# Shaping a nanobody against the toxin HigB-1

The target is HigB-1 from Neisseria zoodegmatis, a toxin of the plasmid maintenance killer family. The site combines its N-terminal segment with neighbouring helical surfaces.

Target sequence: MIKSFKHKGLAIFFETGNKAGIQANHAEKLKLQLSALNRATSPRDVNAPGWQLHQLSGNLKDHWSIKVNGNWRITFRFNGNDVEVVDYQDYH

Starting nanobody: EVQLVESGGGLVQAGGSLRLFCAASGFPVNEHSMAWLRQAPGKRREWVALITRHGRIYYADSVKDRFTISRDNAKNTVSLQMNSLKPEDTAIYFCARTSLFSPPLWGQGTQVTVSS

Folding the sequences together gives this model.
Amino acid sequence: MIKSFKHKGLAIFFETGNKAGIQANHAEKLKLQLSALNRATSPRDVNAPGWQLHQLSGNLKDHWSIKVNGNWRITFRFNGNDVEVVDYQDYH
Amino acid sequence: EVQLVESGGGLVQAGGSLRLFCAASGFPVNEHSMAWLRQAPGKRREWVALITRHGRIYYADSVKDRFTISRDNAKNTVSLQMNSLKPEDTAIYFCARTSLFSPPLWGQGTQVTVSS
Repeated sequence: MIKSFKHKGLAIFFETGNKAGIQANHAEKLKLQLSALNRATSPRDVNAPGWQLHQLSGNLKDHWSIKVNGNWRITFRFNGNDVEVVDYQDYH
Repeated sequence: EVQLVESGGGLVQAGGSLRLFCAASGFPVNEHSMAWLRQAPGKRREWVALITRHGRIYYADSVKDRFTISRDNAKNTVSLQMNSLKPEDTAIYFCARTSLFSPPLWGQGTQVTVSS
């Protein structure tokens, strides 16, 4: 279950459906990915085709990344069965 | 039957304060994301404040530091304390149970009018 967000606009989208704080053309994909993250208990639960799941390195080694569209990615970490600090950024 | 009923609206001078109440029936407010939205004449409805089912609170930038959302689980209510009110805060205010995955539940609203 998702317990916290780092990105305010994504948090509002997840809680209300309001798209103002996200890229509007990502809304359908983000809805699928957030639904999967909210049900996930481990990183492999979000290893869907085309999402390019991978673990980050360095200071973020306990964090994971999945692709939204273009260079945009969702990053997050697991704390037991929960997902925390969900972020959403353009990674050029 | 699930229902939200807003109250506490009225006319107030600029710089004044007002407290809105939202009474929920048919479901517990602490198990859902609850929001206040507002709609000014001729404008689209905009979100104002949100308290999540996990207790996280968010505000629109236009009301941050002036408005405070709170919830009373024993009374099954959500409140909006509005301080330092401005004429641009004039709107119908709606309480809502919100979700990304289902349509919102919201009541008929309560009018807030801020005179200069």

All structures here are predicted, and every verdict on binding is computed from them rather than measured. Numbering runs sequentially along each chain, without an antibody scheme. Replacements are always in the binder, and the residues they contact are the target's.

At the start, the binder's framework and CDR2 loop meet target K8 and I12, all three CDR loops converge on target E15, and CDR3 reaches target F14 and K31.

## The CDR3 loop and its CDR2 partners

What happens with L to I at position 50, R to L at 53, H to N at 54 and L to Y at 100? Binder L50 touches E15 and T16, R53 and H54 only graze the target, and L100 lies against F13, F14, G17 and K31. Predicted binding is reduced. I50 shifts to I12, L53 has no steady partner, N54 hydrogen-bonds to the K3 backbone, and Y100 keeps only F14. Lost packing may be responsible, though no replacement is isolated.

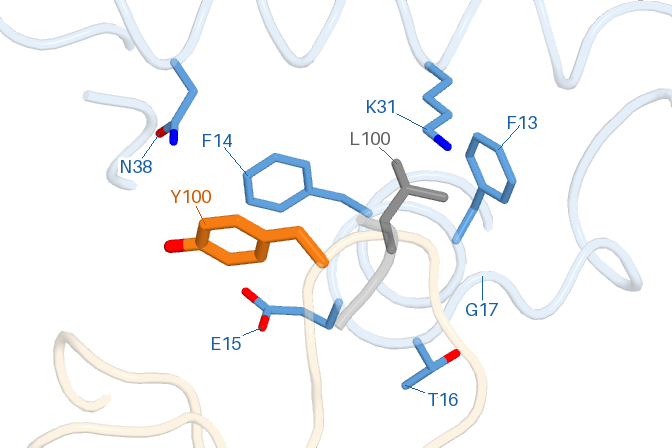
L to Y at position 100, with the old side chain gray, the new one orange and target residues, including F13, F14 and K31, blue. Dashes in these pictures mark polar contacts in a single prediction; the description keeps to bonds found in a majority of the models.

What about S to R at position 99, whose backbone hydrogen-bonds to that of target E15? This variant comes out ahead in the prediction and becomes the running best. The bond persists, and among other shifts binder Y58 gains a hydrogen bond to the target's F5 backbone. Arginine adds no contact itself, so the benefit may be indirect.

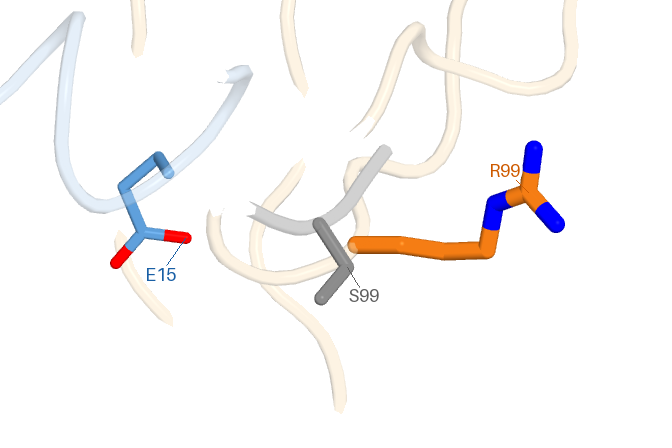
S to R at position 99, beside target E15.

How does the design respond to S to D at position 33, R to L at 56, F to S at 101 and S to R at 102? Binder S33 hydrogen-bonds to E15, R56 touches S4, F101 nestles among F13, F14, K31 and L34, and S102 shares a backbone bond with T16. Predicted binding is greatly reduced, and the binder cannot be placed reliably. An acid facing E15 and the loss of a packed ring are both plausible causes.

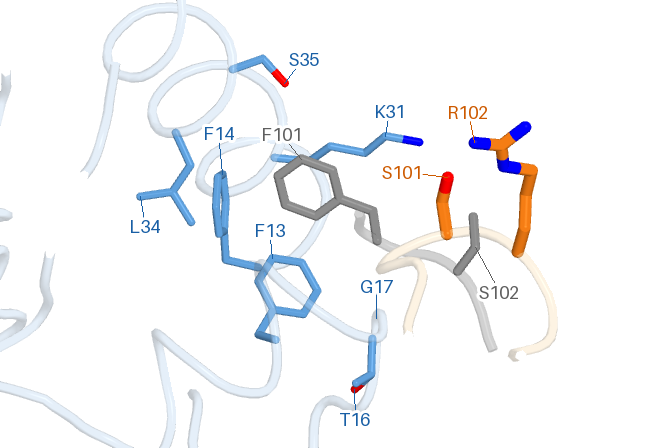
F to S at position 101 and S to R at 102, overlaid on the earlier pose near target F14, T16 and K31.

Suppose we combine L to A at position 50, Y to D at 59, L to Y at 100 and F to L at 101? Binder L50 contacts I12 and E15, the Y59 backbone bonds to K8, and L100 and F101 both touch F14. The variant falls far behind in the prediction, with no dependable binding position. It may give up too much hydrophobic surface.

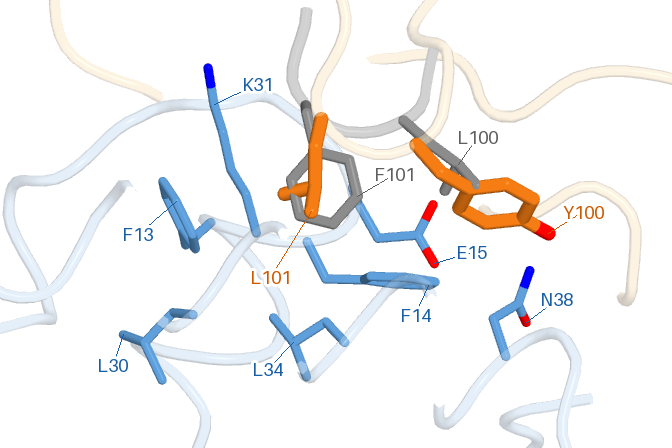
F to L at position 101 and L to Y at 100, near target F13, F14 and K31.

And F to L at position 101 alone, where the ring meets target F13, F14, K31 and L34? This is expected to reduce affinity. Leucine no longer reaches L34, and binder R99 and S102 lose their backbone bonds to the target. The ring probably helps seat the whole loop.

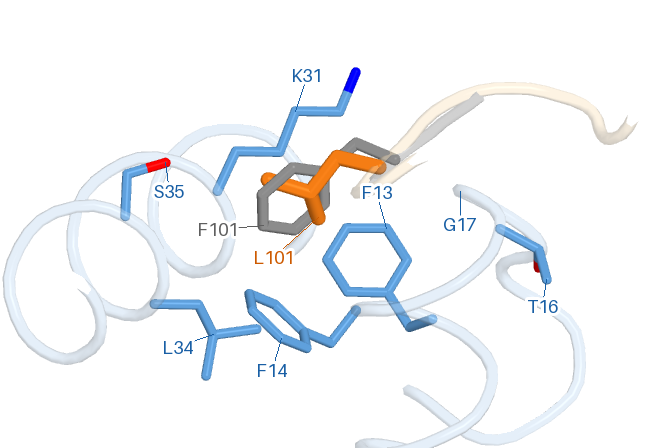
F to L at position 101, among target F13, F14, K31 and L34.

What follows from H to I at position 54, R to S at 56, Y to I at 58 and L to M at 100? Binder H54 rests against M1 and K3, R56 against S4, Y58 against F5, K8 and A11, and L100 against F14 and E15. Predicted binding drops sharply, leaving no trustworthy arrangement. Much of CDR2's contact surface changes at once, which may explain it.

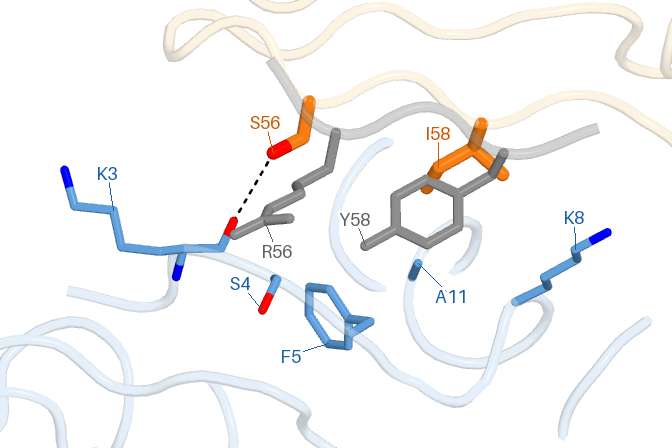
Y to I at position 58 and R to S at 56, near target S4, F5 and K8.

Does S to T at position 102 matter, given the serine's backbone bond to target T16? Predicted binding is essentially unchanged, and serine stays. Threonine only brushes E15, T16 and G17, suggesting that this bond is dispensable.

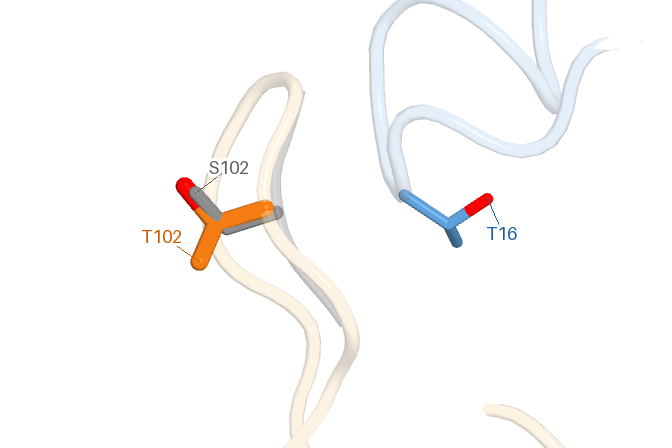
S to T at position 102, beside target T16.

## CDR2 and the target's N-terminus

What does H to Q at position 54 do, where histidine leans on target M1 and K3? It comes out behind in the prediction. Glutamine keeps K3 but loses M1, perhaps because a flexible amide offers a poorer packing surface than a ring.

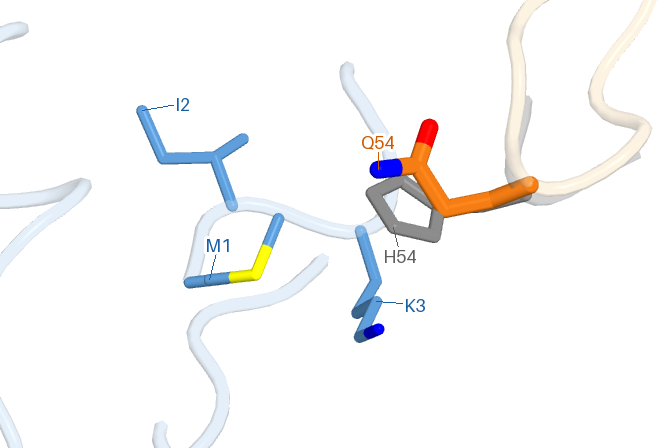
H to Q at position 54, with target M1, I2 and K3.

And H to F at position 54, facing the same M1 and K3? Predicted binding is improved, and F54 joins R99 in the running best. Its partners are the same, but a nonpolar ring probably suits methionine and the hydrocarbon stem of lysine better.

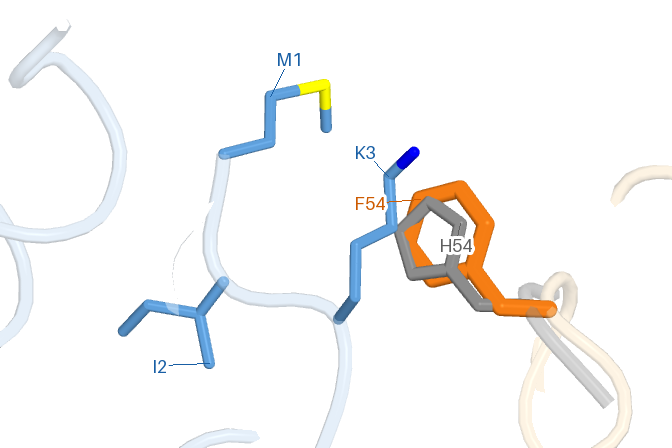
H to F at position 54, with target M1, I2 and K3.

Where do F to I at position 54, Y to T at 58, F to L at 101 and S to K at 102 lead? These binder rings cover the target around M1, K8 and F14 respectively, while S102 bonds to T16. The set is expected to reduce affinity greatly, and no convincing complex emerges. Removing aromatic packing across the site is a likely reason.

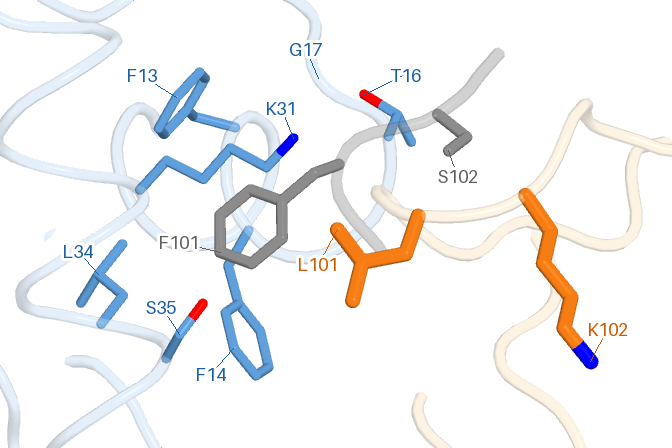
F to L at position 101 and S to K at 102, overlaid on the earlier pose near target F14, T16 and K31.

What of L to I at position 50, Y to W at 58, Y to F at 59 and S to K at 102? Binder L50 touches I12 and E15, while Y58, Y59 and S102 hydrogen-bond to F5, K8 and T16 respectively. In the prediction, this variant lands far behind. I50 now meets T16 and N18, W58 meets A20, and F59 and K102 find no steady partners. The binder appears to have slid out of place.

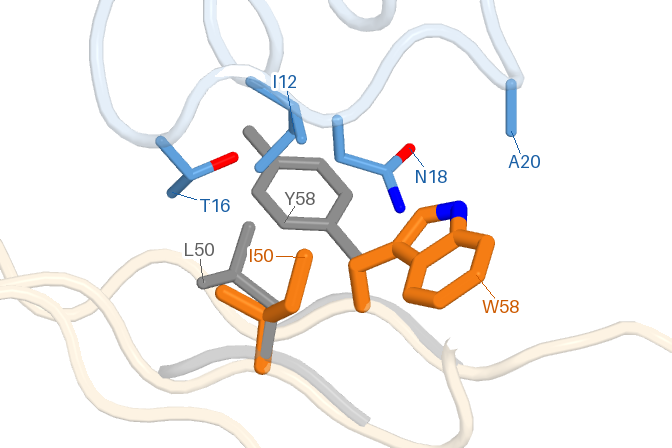
Y to W at position 58 and L to I at 50, with the old binder overlaid on the new pose near target I12, T16, N18 and A20.

How does R to N at position 56 fare, where arginine touches target S4? Predicted binding stays about level, so arginine remains. Asparagine keeps S4 and adds a hydrogen bond to the K3 backbone, which may merely substitute for a bond to water.

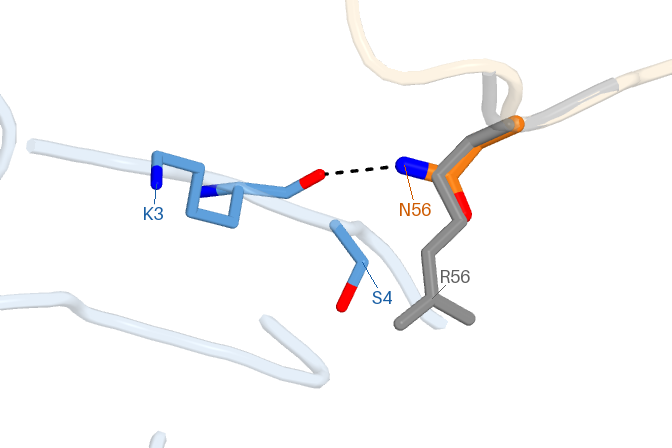
R to N at position 56, with target K3 and S4.

## The helical face around target F14 and E15

What would you expect from F to V at position 101, amid target F13, F14, K31 and L34? Predicted binding is severely reduced, and the binder's placement becomes uncertain. Short, branched valine probably cannot fill the ring's space.

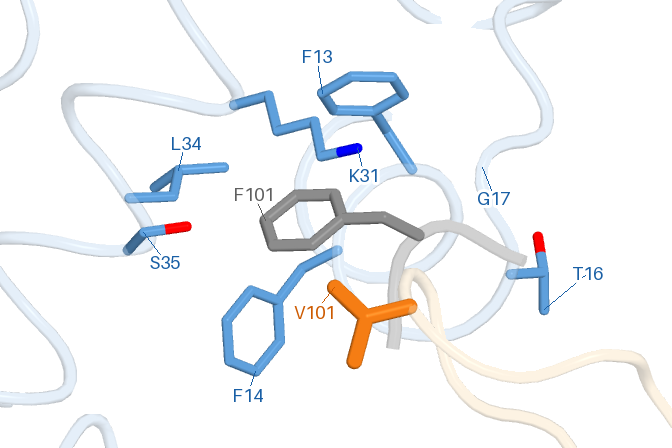
F to V at position 101, overlaid on the earlier pose among target F13, F14, K31 and L34.

What if CDR3 takes T to D at position 98, R to S at 99, L to F at 100 and F to Y at 101? Binder T98 and R99 hydrogen-bond to E15, and L100 and F101 lie against F14. The variant trails far behind in the prediction, without a reliable structure to inspect. Repulsion from E15 or crowding near F14 could each contribute.

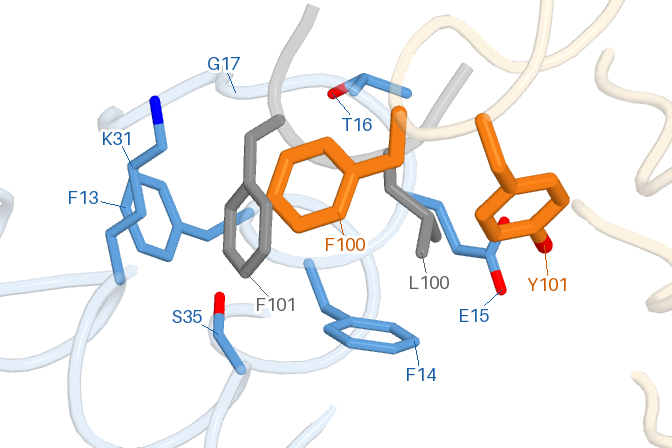
F to Y at position 101 and L to F at 100, overlaid on the earlier pose near target F14, E15 and K31.

How about S to T at position 33, where serine hydrogen-bonds to target E15? A large reduction in affinity is predicted. Threonine keeps the bond, but binder Y58 trades F5 for I12, and the hydrogen bond from binder T98 moves to the E15 backbone. The added methyl may nudge the interface, though these shifts hardly explain so large a loss.

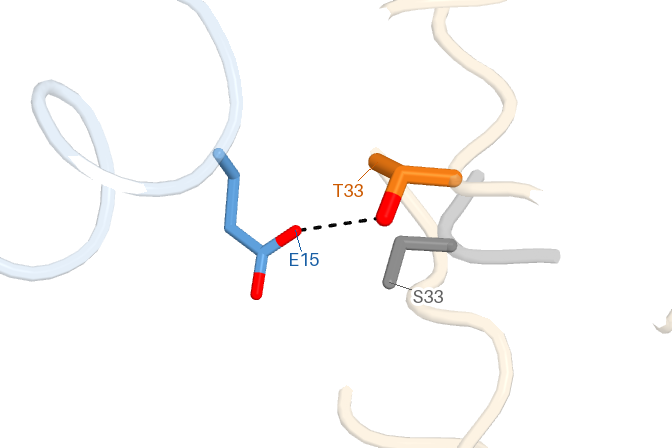
S to T at position 33, beside target E15.

What comes of Y to F at position 58, where tyrosine bonds to the target's F5 backbone and touches F5, K8 and A11? Predicted binding is reduced. Phenylalanine keeps K8 and A11 but loses F5, and binder R99 loses its bond to E15. The hydroxyl seems to help position this design.

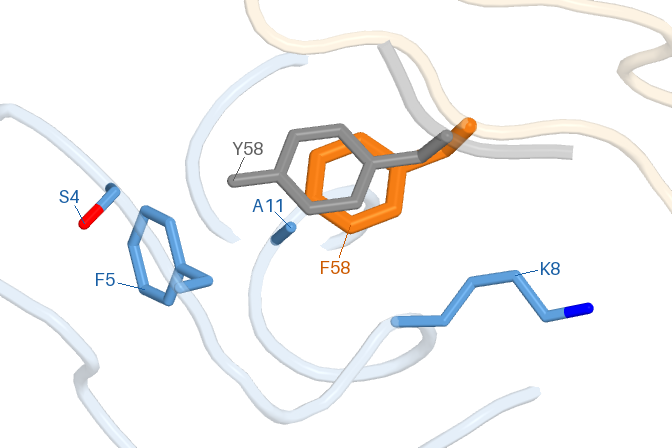
Y to F at position 58, with target F5, K8 and A11.

And F to W at position 101, against target F13, F14, K31 and L34? The variant comes out behind in the prediction. Tryptophan retains all these partners, but binder R99 loses its backbone bond to E15. The larger ring may displace the loop.

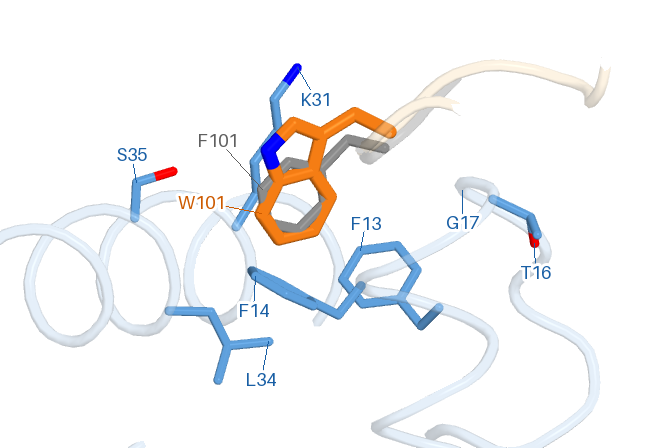
F to W at position 101, among target F13, F14, K31 and L34.

What results from E to K at position 31, S to T at 33, R to N at 56 and R to S at 99? Binder E31 has no steady contact, S33 and R99 bond to E15, and R56 touches S4. The combination is expected to enhance affinity and becomes the running best.

Binder K31 also lacks a steady partner, T33 and S99 keep the E15 bonds, and N56 bonds to the K3 backbone. Binder T52 gains E15, R53 gains M1, and Y58 trades F5 for I12. No single replacement can be credited, and since T33 alone is so costly, its effect seems to depend on its companions.

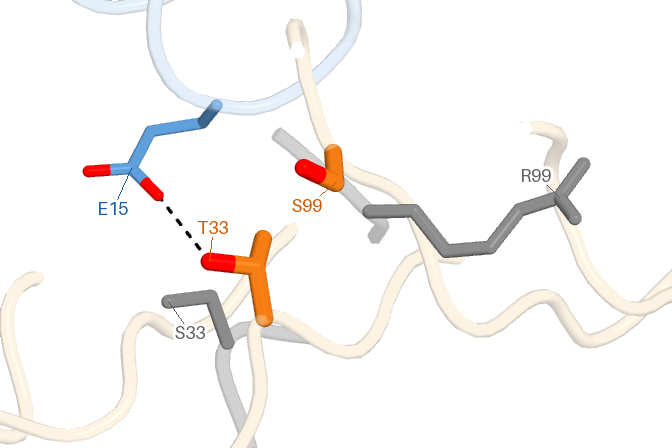
R to S at position 99 and S to T at 33, around target E15.

What does Y to L at position 58 bring, with the ring now against target K8, A11 and I12? Predicted binding is greatly reduced. Leucine only skims A11 and I12, suggesting that this helix needs a broad ring to cover it.

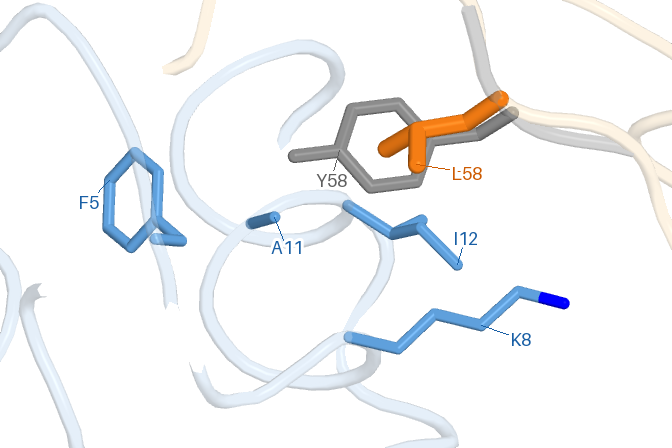
Y to L at position 58, with target K8, A11 and I12.

## The whole interface

The overall best differs from the start by E to K at position 31, S to T at 33, H to F at 54 and R to N at 56. It comes out far ahead of the start in the prediction, with a confidently modelled interface.

Final sequence: EVQLVESGGGLVQAGGSLRLFCAASGFPVNKHTMAWLRQAPGKRREWVALITRFGNIYYADSVKDRFTISRDNAKNTVSLQMNSLKPEDTAIYFCARTSLFSPPLWGQGTQVTVSS

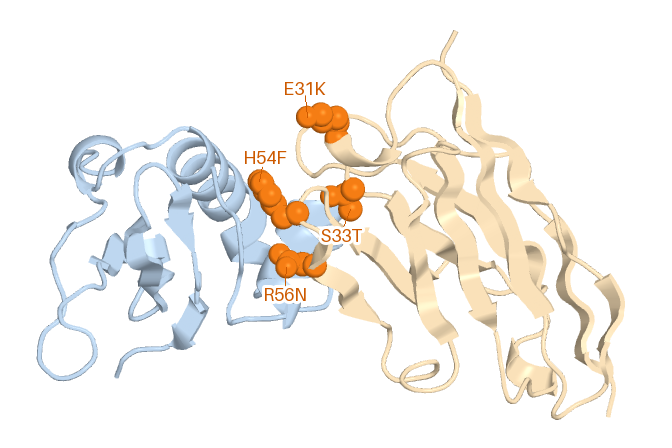
The final complex, with the target pale blue, the binder pale orange and side chains that differ from the start as orange spheres.

The predictions favor aromatic side chains at three binder positions: phenylalanine at 54 against target M1 and K3, tyrosine at 58 across target K8, A11 and I12, and phenylalanine at 101 beside target F14 and K31. Around target E15, the favored design has small hydroxyl-bearing residues at 33 and 98 and a backbone bond from 99. Binder W47, L50 and L100 add hydrophobic packing, and D61 forms a salt bridge with target K8, although none of these four is tested alone.

The predictions argue against glutamine at 54, phenylalanine or leucine at 58, and either shrinking or enlarging F101. Acidic residues facing target E15 also look unwise, though they appear only in combinations. Choices at 33, 56 and 99 are best judged together, because a replacement's predicted effect alone can be a poor guide to how a combination fares.